The target is a MEDS domain-containing protein from Steroidobacteraceae.

Target sequence: MSNSAHIVHFFRSDEEYVRAAGYFLREGLEAHETCVAVATAEHHRQLDRYLRESGLDPDLLSAEYRYVPLQAEQMLPTFFDAQAGIDQDRFHRQFNQLVIQAASRGQPVRLFGEMVSLLAEQGRPALAIQLEELWNELSRQHSFSLFCAYKVSPFTENPRYRKLLHSIHSHVVCEGA

Starting binder sequence: MTKREKALRALQRAALQFKIALMFYRAFQRSGDTDPDYERILLDMLREAAENYEDAARALKKA

Co-folded model of the target and the binder:
Amino acid sequence: MSNSAHIVHFFRSDEEYVRAAGYFLREGLEAHETCVAVATAEHHRQLDRYLRESGLDPDLLSAEYRYVPLQAEQMLPTFFDAQAGIDQDRFHRQFNQLVIQAASRGQPVRLFGEMVSLLAEQGRPALAIQLEELWNELSRQHSFSLFCAYKVSPFTENPRYRKLLHSIHSHVVCEGA
Amino acid sequence: MTKREKALRALQRAALQFKIALMFYRAFQRSGDTDPDYERILLDMLREAAENYEDAARALKKA
């Protein structure tokens, strides 16, 4: 997968989530890329299990700074304010530094994230779109591959939002079954 | 994985989380942002990583 790709995936179950996100991360780790995963605590447990069953040790990879797991629930409040919405300066300041650090090994970087799904699930789909655009801006500056996951919902089934999501992503993965 | 290996891995995870939290906090300090609620969020991230490190270190001593 190229460093400029921006994938969106819509999942109906944790099994679908882990299969798609796990493969994305495994592919990068096996290719010696640095992989950043911004996922919920529960999904991290499931991704860790997937990676271990695939012969990778996520804790060892983290110690080598090849795998950077971050909790989506902890990250989101660092740039999202309930009253003001997304603080673009805080987003750029924080994630520019994160990606620079991830790239410090001199290997390609890929990033998996589901904070957009958390915003959509909170009834804030317009903010989820705004965050997608911020991710795109960041990926253009730093040339990393990006994979965003959404839990299927009325938002992801809405034709208007579906069209917007397709327009801002280079690849769309829809797992109906 | 042994209890000692689990404690070492937890120590390494906490160290990584601390590094990231510190990176965010330093960026905040260099900015013109003075929001105390934002600073509290970043310091809470640092505190959680430090507490996890202490817990893992304690578990390592017992292993």
């Amino acid at each position: 997968m190229s460093n400029s790709a921006h994938i969106v995936h819509f999942f109906r179950s944790d099994e679908e989530y882990v299969r798609a996100a796990g493969y994305f991360l495994r592919e990068g780790l096996e290719a010696h890329e640095t992989c950043v995963a911004v996922a919920t605590a529960e999904h991290h447990r499931q991704l860790d299990r997937y990676l271990r069953e695939s012969g990778l040790d996520p804790d060892l990879l983290s110690a080598e700074y090849r795998y950077v797991p971050l909790q989506a629930e902890q990250m989101l409040p660092t740039f999202f304010d309930a009253q003001a919405g997304i603080d673009q300066d805080r987003f750029h300041r924080q994630f520019n530094q994160l990606v620079i650090q991830a790239a410090s090994r001199g290997q390609p970087v890929r990033l998996f994230g589901e904070m957009v799904s958390l915003l959509a699930e909170q009834g804030r789909p317009a903010l989820a779109i705004q965050l997608e655009e911020l991710w795109n801006e960041l990926s253009r500056q730093h040339s990393f591959s990006l994979f965003c996951a959404y839990k299927v919902s009325p938002f992801t089934e809405n034709p208007r939002y579906r069209k917007l999501l397709h327009s801002i992503h280079s690849h769309v993965v829809c797992e109906g079954a | 994985m042994t209890k000692r290996e689990k404690a070492l891995r937890a120590l390494q995870r906490a160290a990584l989380q601390f590094k990231i939290a510190l990176m965010f906090y330093r960026a905040f300090q260099r900015s013109g942002d003075t929001d105390p609620d934002y600073e509290r969020i970043l310091l809470d991230m640092l505190r959680e990583a430090a507490e996890n490190y202490e817990d893992a270190a304690r578990a390592l001593k017992k292993a």

All structures and binding outcomes described here are computer predictions, not measurements.

Trial 1 changed the binder's Arg13 to Lys and Ile20 to Phe in helix 1, and Ile41 to Asp and Met45 to Trp in helix 2, and was predicted to weaken binding severely. The variant could not be placed reliably on the target. Arg13 had formed a salt bridge with target Asp59, while the other three had packed against target Leu70, Leu98, Pro77, Thr78, Gln74 and Met75. Extra bulk or a charge may have disturbed that packing. The starting design remained the current lead.

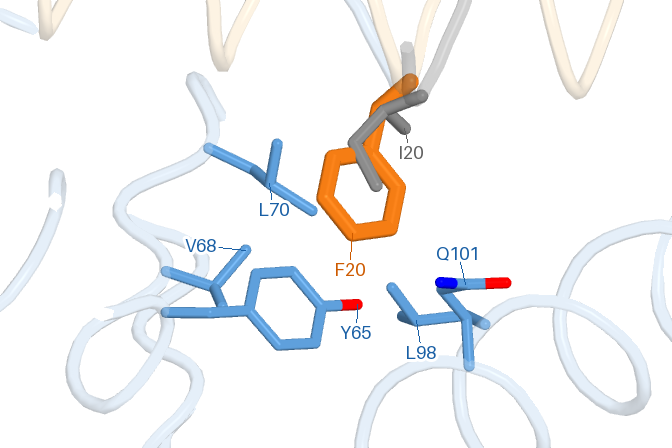
Ile20 to Phe near target Leu70 and Leu98, with the old side chain gray, the new one orange and target residues blue. Only one of the repeated predictions is pictured each time, with dashes for its possible hydrogen bonds; the discussion ignores those that don't recur across predictions.

In trial 2, Gln12 to Phe, Arg13 to Lys, Phe28 to His and Asp33 to Arg together were predicted to be harmful. The new side chains at 12 and 13 let go of target Ala63 and Asp59, and position 28 stayed marginal. In the binder's loop, Asp33 had paired with target Arg90 and Arg93. Arg33 found target Asp89 instead, but brought a positive charge close to Arg93, a plausible additional cost.

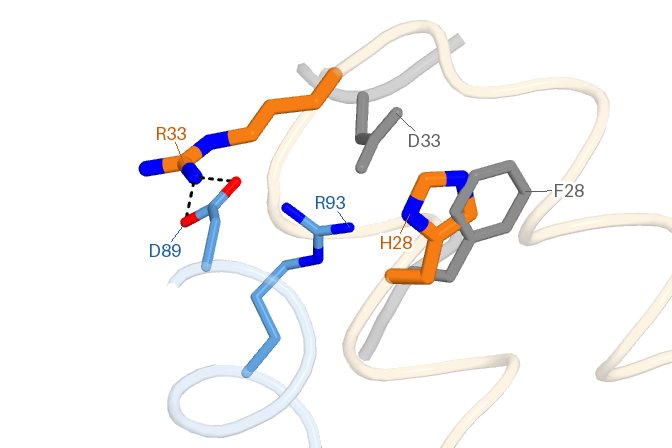
Asp33 to Arg and Phe28 to His near target Asp89 and Arg93, with the old binder laid onto the new pose.

Trial 3 changed only Met23 to Trp, in helix 1, and binding was predicted to weaken. Methionine had packed against target Gln97 and Leu98. Tryptophan kept Gln97 and reached target Tyr65 and Gln101, but lost Leu98. A flexible chain probably fits against that leucine better than a broad, rigid ring.

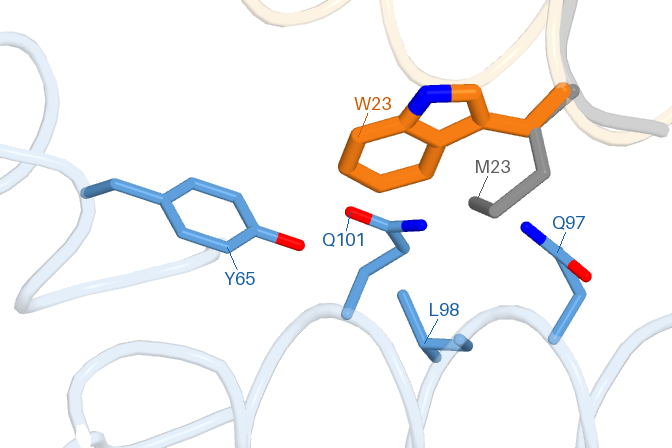
Met23 to Trp among target Tyr65, Gln97, Leu98 and Gln101.

Trial 4 combined Arg13 to Lys, Phe24 to Tyr, Phe28 to Trp and Glu48 to Arg, and was predicted to be very harmful. Lys13 again failed to hold target Asp59. In helix 2, Arg48 only grazed target Gln74, to which the glutamate had hydrogen bonded, and binder Met45 lost that residue too. Tyr24 still packed against target Met75 and Gln94, and Trp28 stayed peripheral, so the lost polar contacts were the more visible suspects.

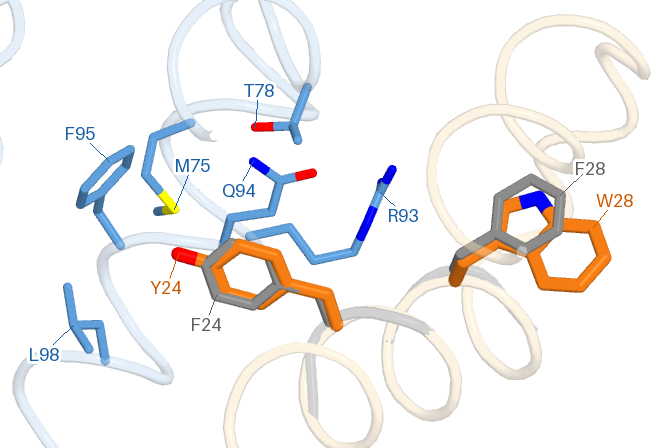
Phe24 to Tyr and Phe28 to Trp near target Met75, Arg93 and Gln94.

Trial 5 tested Arg13 to Asn alone, which was predicted to weaken binding sharply. No dependable arrangement of the complex emerged. Arginine had both packed against target Asp59 and paired with its charge, whereas asparagine is short and neutral. Since lysine had also lost this contact, arginine's reach and broad guanidinium group probably mattered as well as its charge.

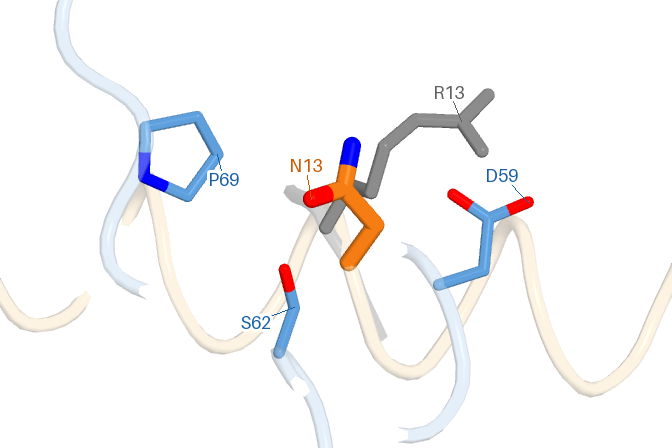
Arg13 to Asn near target Asp59, Ser62 and Pro69.

In trial 6, Arg30 to Asp and Tyr38 to Trp were predicted to do substantial harm. Arg30, late in helix 1, had only brushed target Gln97, and the aspartate made no lasting contact. In helix 2, Trp38 kept the tyrosine's packing against target Thr78 and Arg90 and added Phe79, but lost the hydrogen bond to Gln94. The larger ring may have fitted poorly, though its effect could not be separated from the charge reversal at 30.

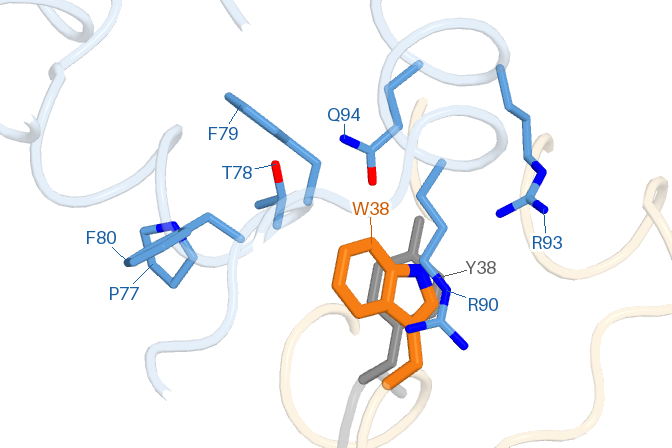
Tyr38 to Trp among target Thr78, Phe79, Arg90 and Gln94.

Trial 7 paired Arg13 to Phe with Phe24 to Leu, and a large weakening of binding was predicted. The binder's position became uncertain. Phenylalanine could not replace the salt bridge to target Asp59, and leucine offered less surface where Phe24 had lain against target Met75 and Gln94. Given trial 5, losing the arginine may have been enough on its own.

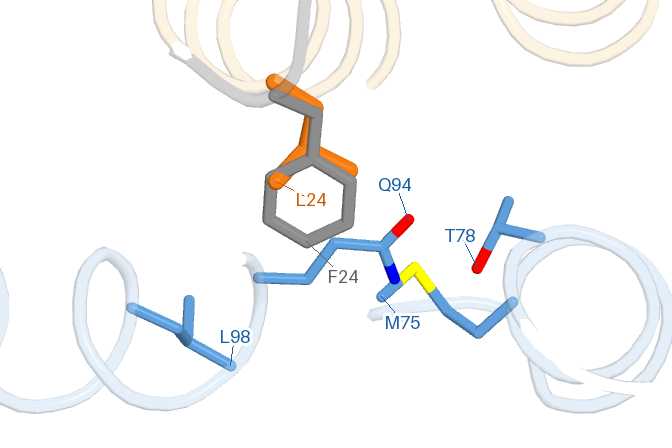
Phe24 to Leu near target Met75, Thr78, Gln94 and Leu98.

Trial 8 made the single substitution Leu42 to Ala, in helix 2, and was predicted to be highly harmful. It yielded no trustworthy placement on the target. Leu42 had packed only against target Thr78, a modest contact for so large an effect. The leucine may have filled space at the interface or braced the binder's helices in a way that a methyl group could not.

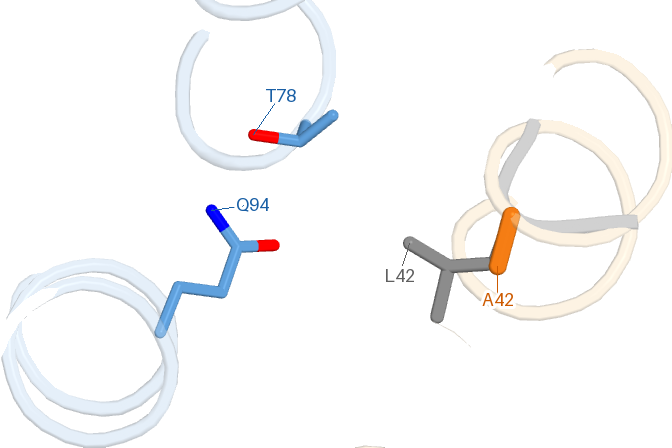
Leu42 to Ala beside target Thr78 and Gln94.

Trial 9 changed Tyr38 to His alone and was predicted to strengthen binding. Histidine preserved the packing against target Thr78 and Arg90 and the hydrogen bond to Gln94, while binder Met23 gained contact with target Gln101. A compact polar ring may have let the helices seat better, although the nearly identical contacts did not fully explain the gain. This variant became the current lead.

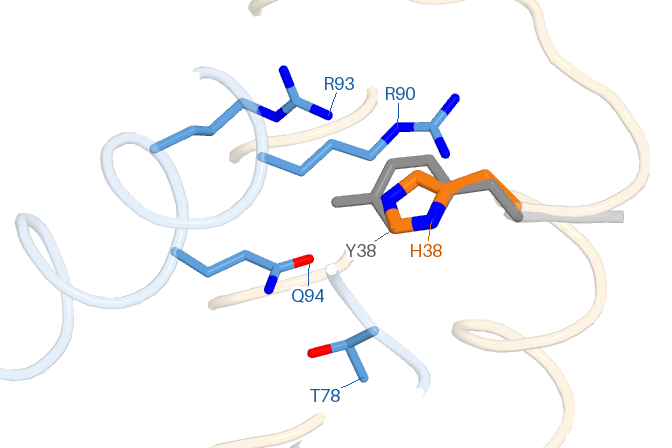
Tyr38 to His among target Thr78, Arg90, Arg93 and Gln94.

Trial 10 brought in Lys19 to Tyr, Phe24 to Leu, Phe28 to Glu and Ile41 to Ala, a set predicted to weaken binding. Tyr19 hydrogen bonded to target Gln101 but lost the lysine's contact with Tyr65. Leu24 and Ala41 kept their predecessors' partners with smaller side chains. Glu28 formed salt bridges with target Arg90 and Arg93 and a hydrogen bond to Gln94, while binder Asp35 lost Arg90 and His38 lost its bond to Gln94. The glutamate may have merely taken over its neighbors' partners. The His38 design remained the current lead.

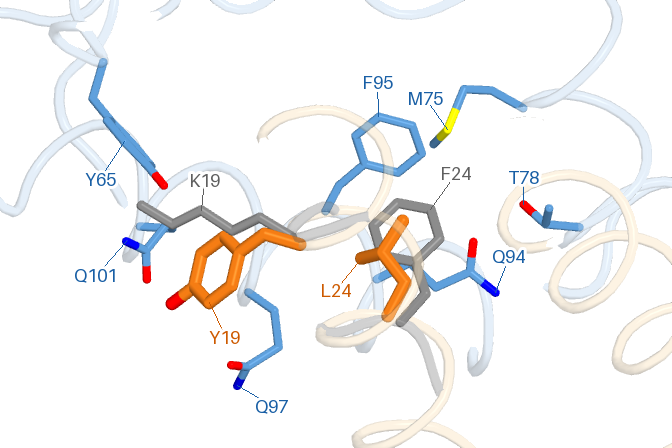
Phe24 to Leu and Lys19 to Tyr near target Tyr65, Met75, Gln94 and Gln101.

In trial 11, Phe24 to Tyr with His38 to Gln was predicted to be harmful. Tyr24 retained target Met75 and Gln94. Gln38 hydrogen bonded to target Arg90 and the backbone of Thr78, but gave up the histidine's packing on Thr78 and its bond to Gln94. Either losing the ring at 38 or adding a hydroxyl at 24 could have outweighed the new bonds.

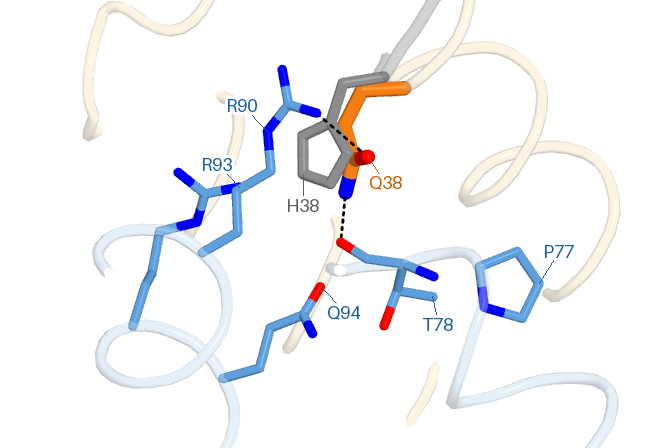
His38 to Gln near target Thr78, Arg90 and Gln94.

Trial 12 combined Phe24 to Tyr with Asp33 to Gln, and binding was predicted to weaken greatly. The complex could not be modelled with confidence. Neutral glutamine could not form the aspartate's salt bridges to target Arg90 and Arg93. Tyr24 had kept its contacts in earlier trials, which pointed toward the missing charge without isolating it.

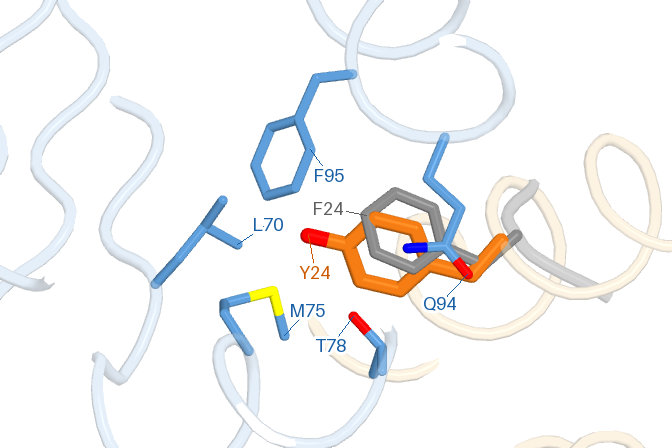
Phe24 to Tyr near target Met75, Thr78 and Gln94, with the variant laid onto the earlier design's pose.

Trial 13 changed Ala27 to Leu and Ala49 to Asn, and the pair was predicted to be helpful. In helix 1, leucine extended the alanine's packing on target Arg93 to Gln97, probably by lying along the nonpolar stems of both. In helix 2, Asn49 hydrogen bonded to target Gln74, where alanine had made no stable contact. Binder Arg9 and Arg13 gained packing around target Asp59, Leu60 and Ser62, although Lys19 lost target Gln101 and His38 lost its bond to Gln94. Both substitutions passed into the current lead, their separate contributions unknown.

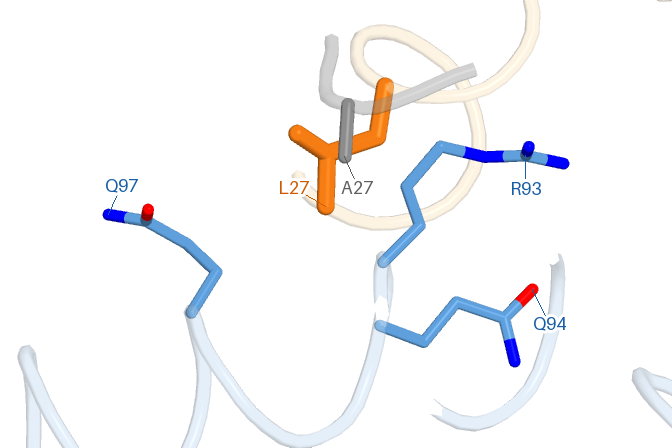
Ala27 to Leu beside target Arg93, Gln94 and Gln97.

Trial 14 introduced Ala10 to Lys, Phe28 to Tyr, Asp33 to Glu and Ala50 to Arg, which together were predicted to strengthen binding. In helix 1, Lys10 turned a glancing contact with target Asp59 into a salt bridge, despite lying near target Arg52. Glu33 preserved the pairing with target Arg90 and Arg93, though it came close to Asp87. Tyr28 remained marginal and Arg50 had no regular target partner. The added salt bridge was a plausible but unproven source of the gain, and all four substitutions joined the current lead.

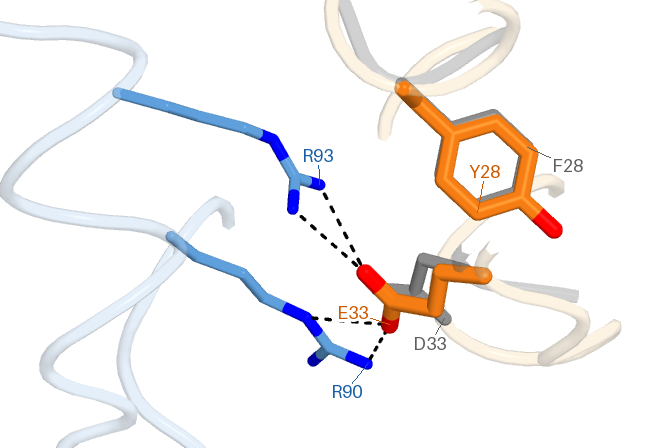
Asp33 to Glu and Phe28 to Tyr near target Arg90 and Arg93.

In trial 15, Leu16 to Ile, Ile20 to Met, Phe24 to Leu and His38 to Asp were predicted to be severely harmful. No reliable complex resulted. Leu16 had rested on target Ser62, Tyr65 and Val68, Ile20 on Leu70 and Leu98, and Phe24 on Met75, Thr78 and Gln94. The replacements kept this helix 1 stripe hydrophobic but reshaped it, which may have spoiled the fit. Asp38 also removed the ring that had packed against target Thr78 and Arg90.

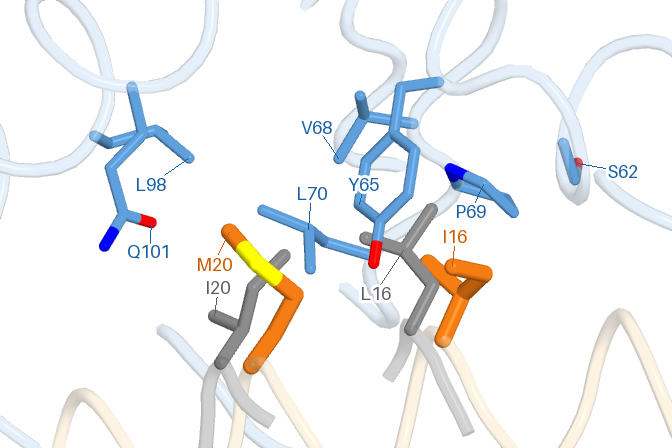
Leu16 to Ile and Ile20 to Met near target Tyr65, Val68, Leu70 and Leu98.

Trial 16 applied Leu27 to Trp, Asp35 to Asn, His38 to Ala and Leu42 to Val, and was predicted to weaken binding drastically. The binder had no well-defined position. Tryptophan may have been too bulky against target Arg93 and Gln97, and Asn35 lacked the charge for the loop's salt bridge to target Arg90. Ala38 and Val42 both shrank side chains that had covered target Thr78. Any of these could have contributed.

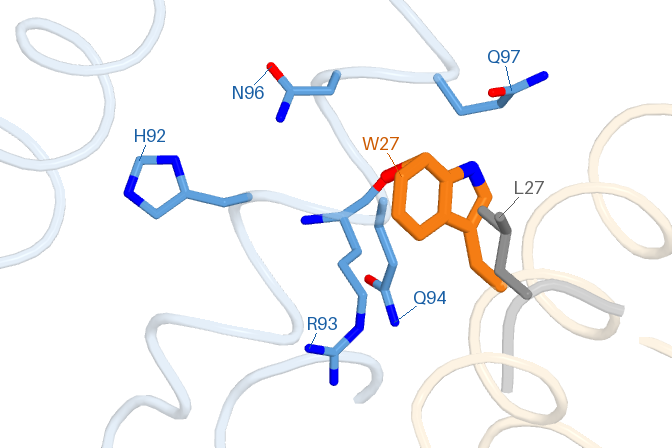
Leu27 to Trp near target Arg93, Gln94 and Gln97.

Trial 17 changed Leu42 to Gln and Asn49 to Phe, and great harm to binding was predicted. Gln42 hydrogen bonded to target Gln94 but abandoned Thr78, which binder Phe24 also lost. Phe49 packed against target Gln74 in place of the asparagine's hydrogen bond. Together with the alanine and valine variants, this suggested that position 42 needed both leucine's size and its nonpolar character, though Phe49 may have shared the blame.

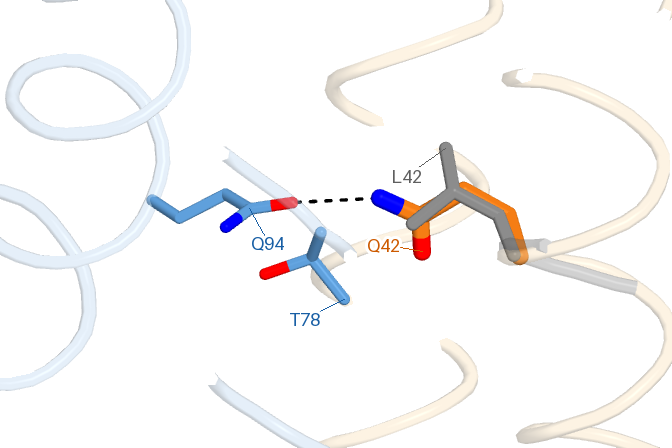
Leu42 to Gln beside target Thr78 and Gln94.

The best design overall came from trial 14 and was predicted to bind far more strongly than the start, with a confidently modelled interface. It carried Ala10 to Lys, Ala27 to Leu, Phe28 to Tyr, Asp33 to Glu, Tyr38 to His, Ala49 to Asn and Ala50 to Arg.

Final binder sequence: MTKREKALRKLQRAALQFKIALMFYRLYQRSGETDPDHERILLDMLRENRENYEDAARALKKA

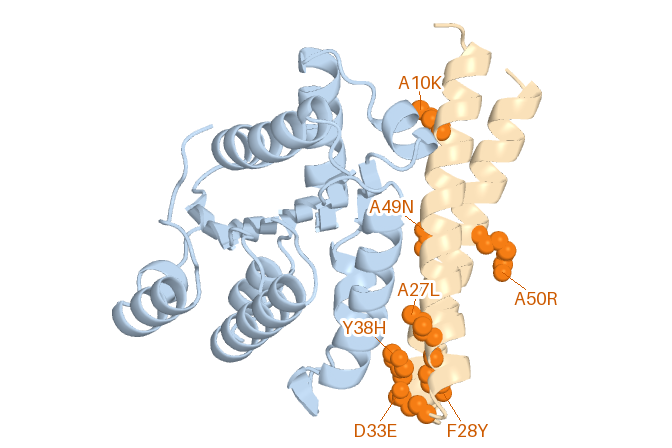
The whole final complex, with the target pale blue, the binder pale orange and side chains that differ from the start as orange spheres.

The predictions favored a closely fitted nonpolar center with complementary charges at either end. Early in helix 1, binder Arg9, Lys10 and Arg13 supplied positive charge to target Asp57, Asp59 and Asp48, and every variant lacking Arg13 fared worse. In the binder's loop, acidic residues at 33 and 35 suited target Arg90 and Arg93. Between these ends, binder Leu16, Ile20, Met23, Phe24 and Leu27 covered the target surface around Val68, Leu70, Met75, Gln97 and Leu98. In helix 2, the favored arrangement placed a compact histidine ring at 38 and nonpolar Ile41, Leu42 and Met45 around target Thr78, with hydrogen-bonding side chains at 48 and 49 facing target Gln74.

The clearest substitutions to avoid, each tested alone, were Arg13 to Asn, Met23 to Trp and Leu42 to Ala. With less certainty, because they came in combinations, the predictions also disfavored replacing Phe24, removing the loop's negative charges, putting tryptophan at 27, 38 or 45, and trading packing on target Thr78 for new hydrogen bonds.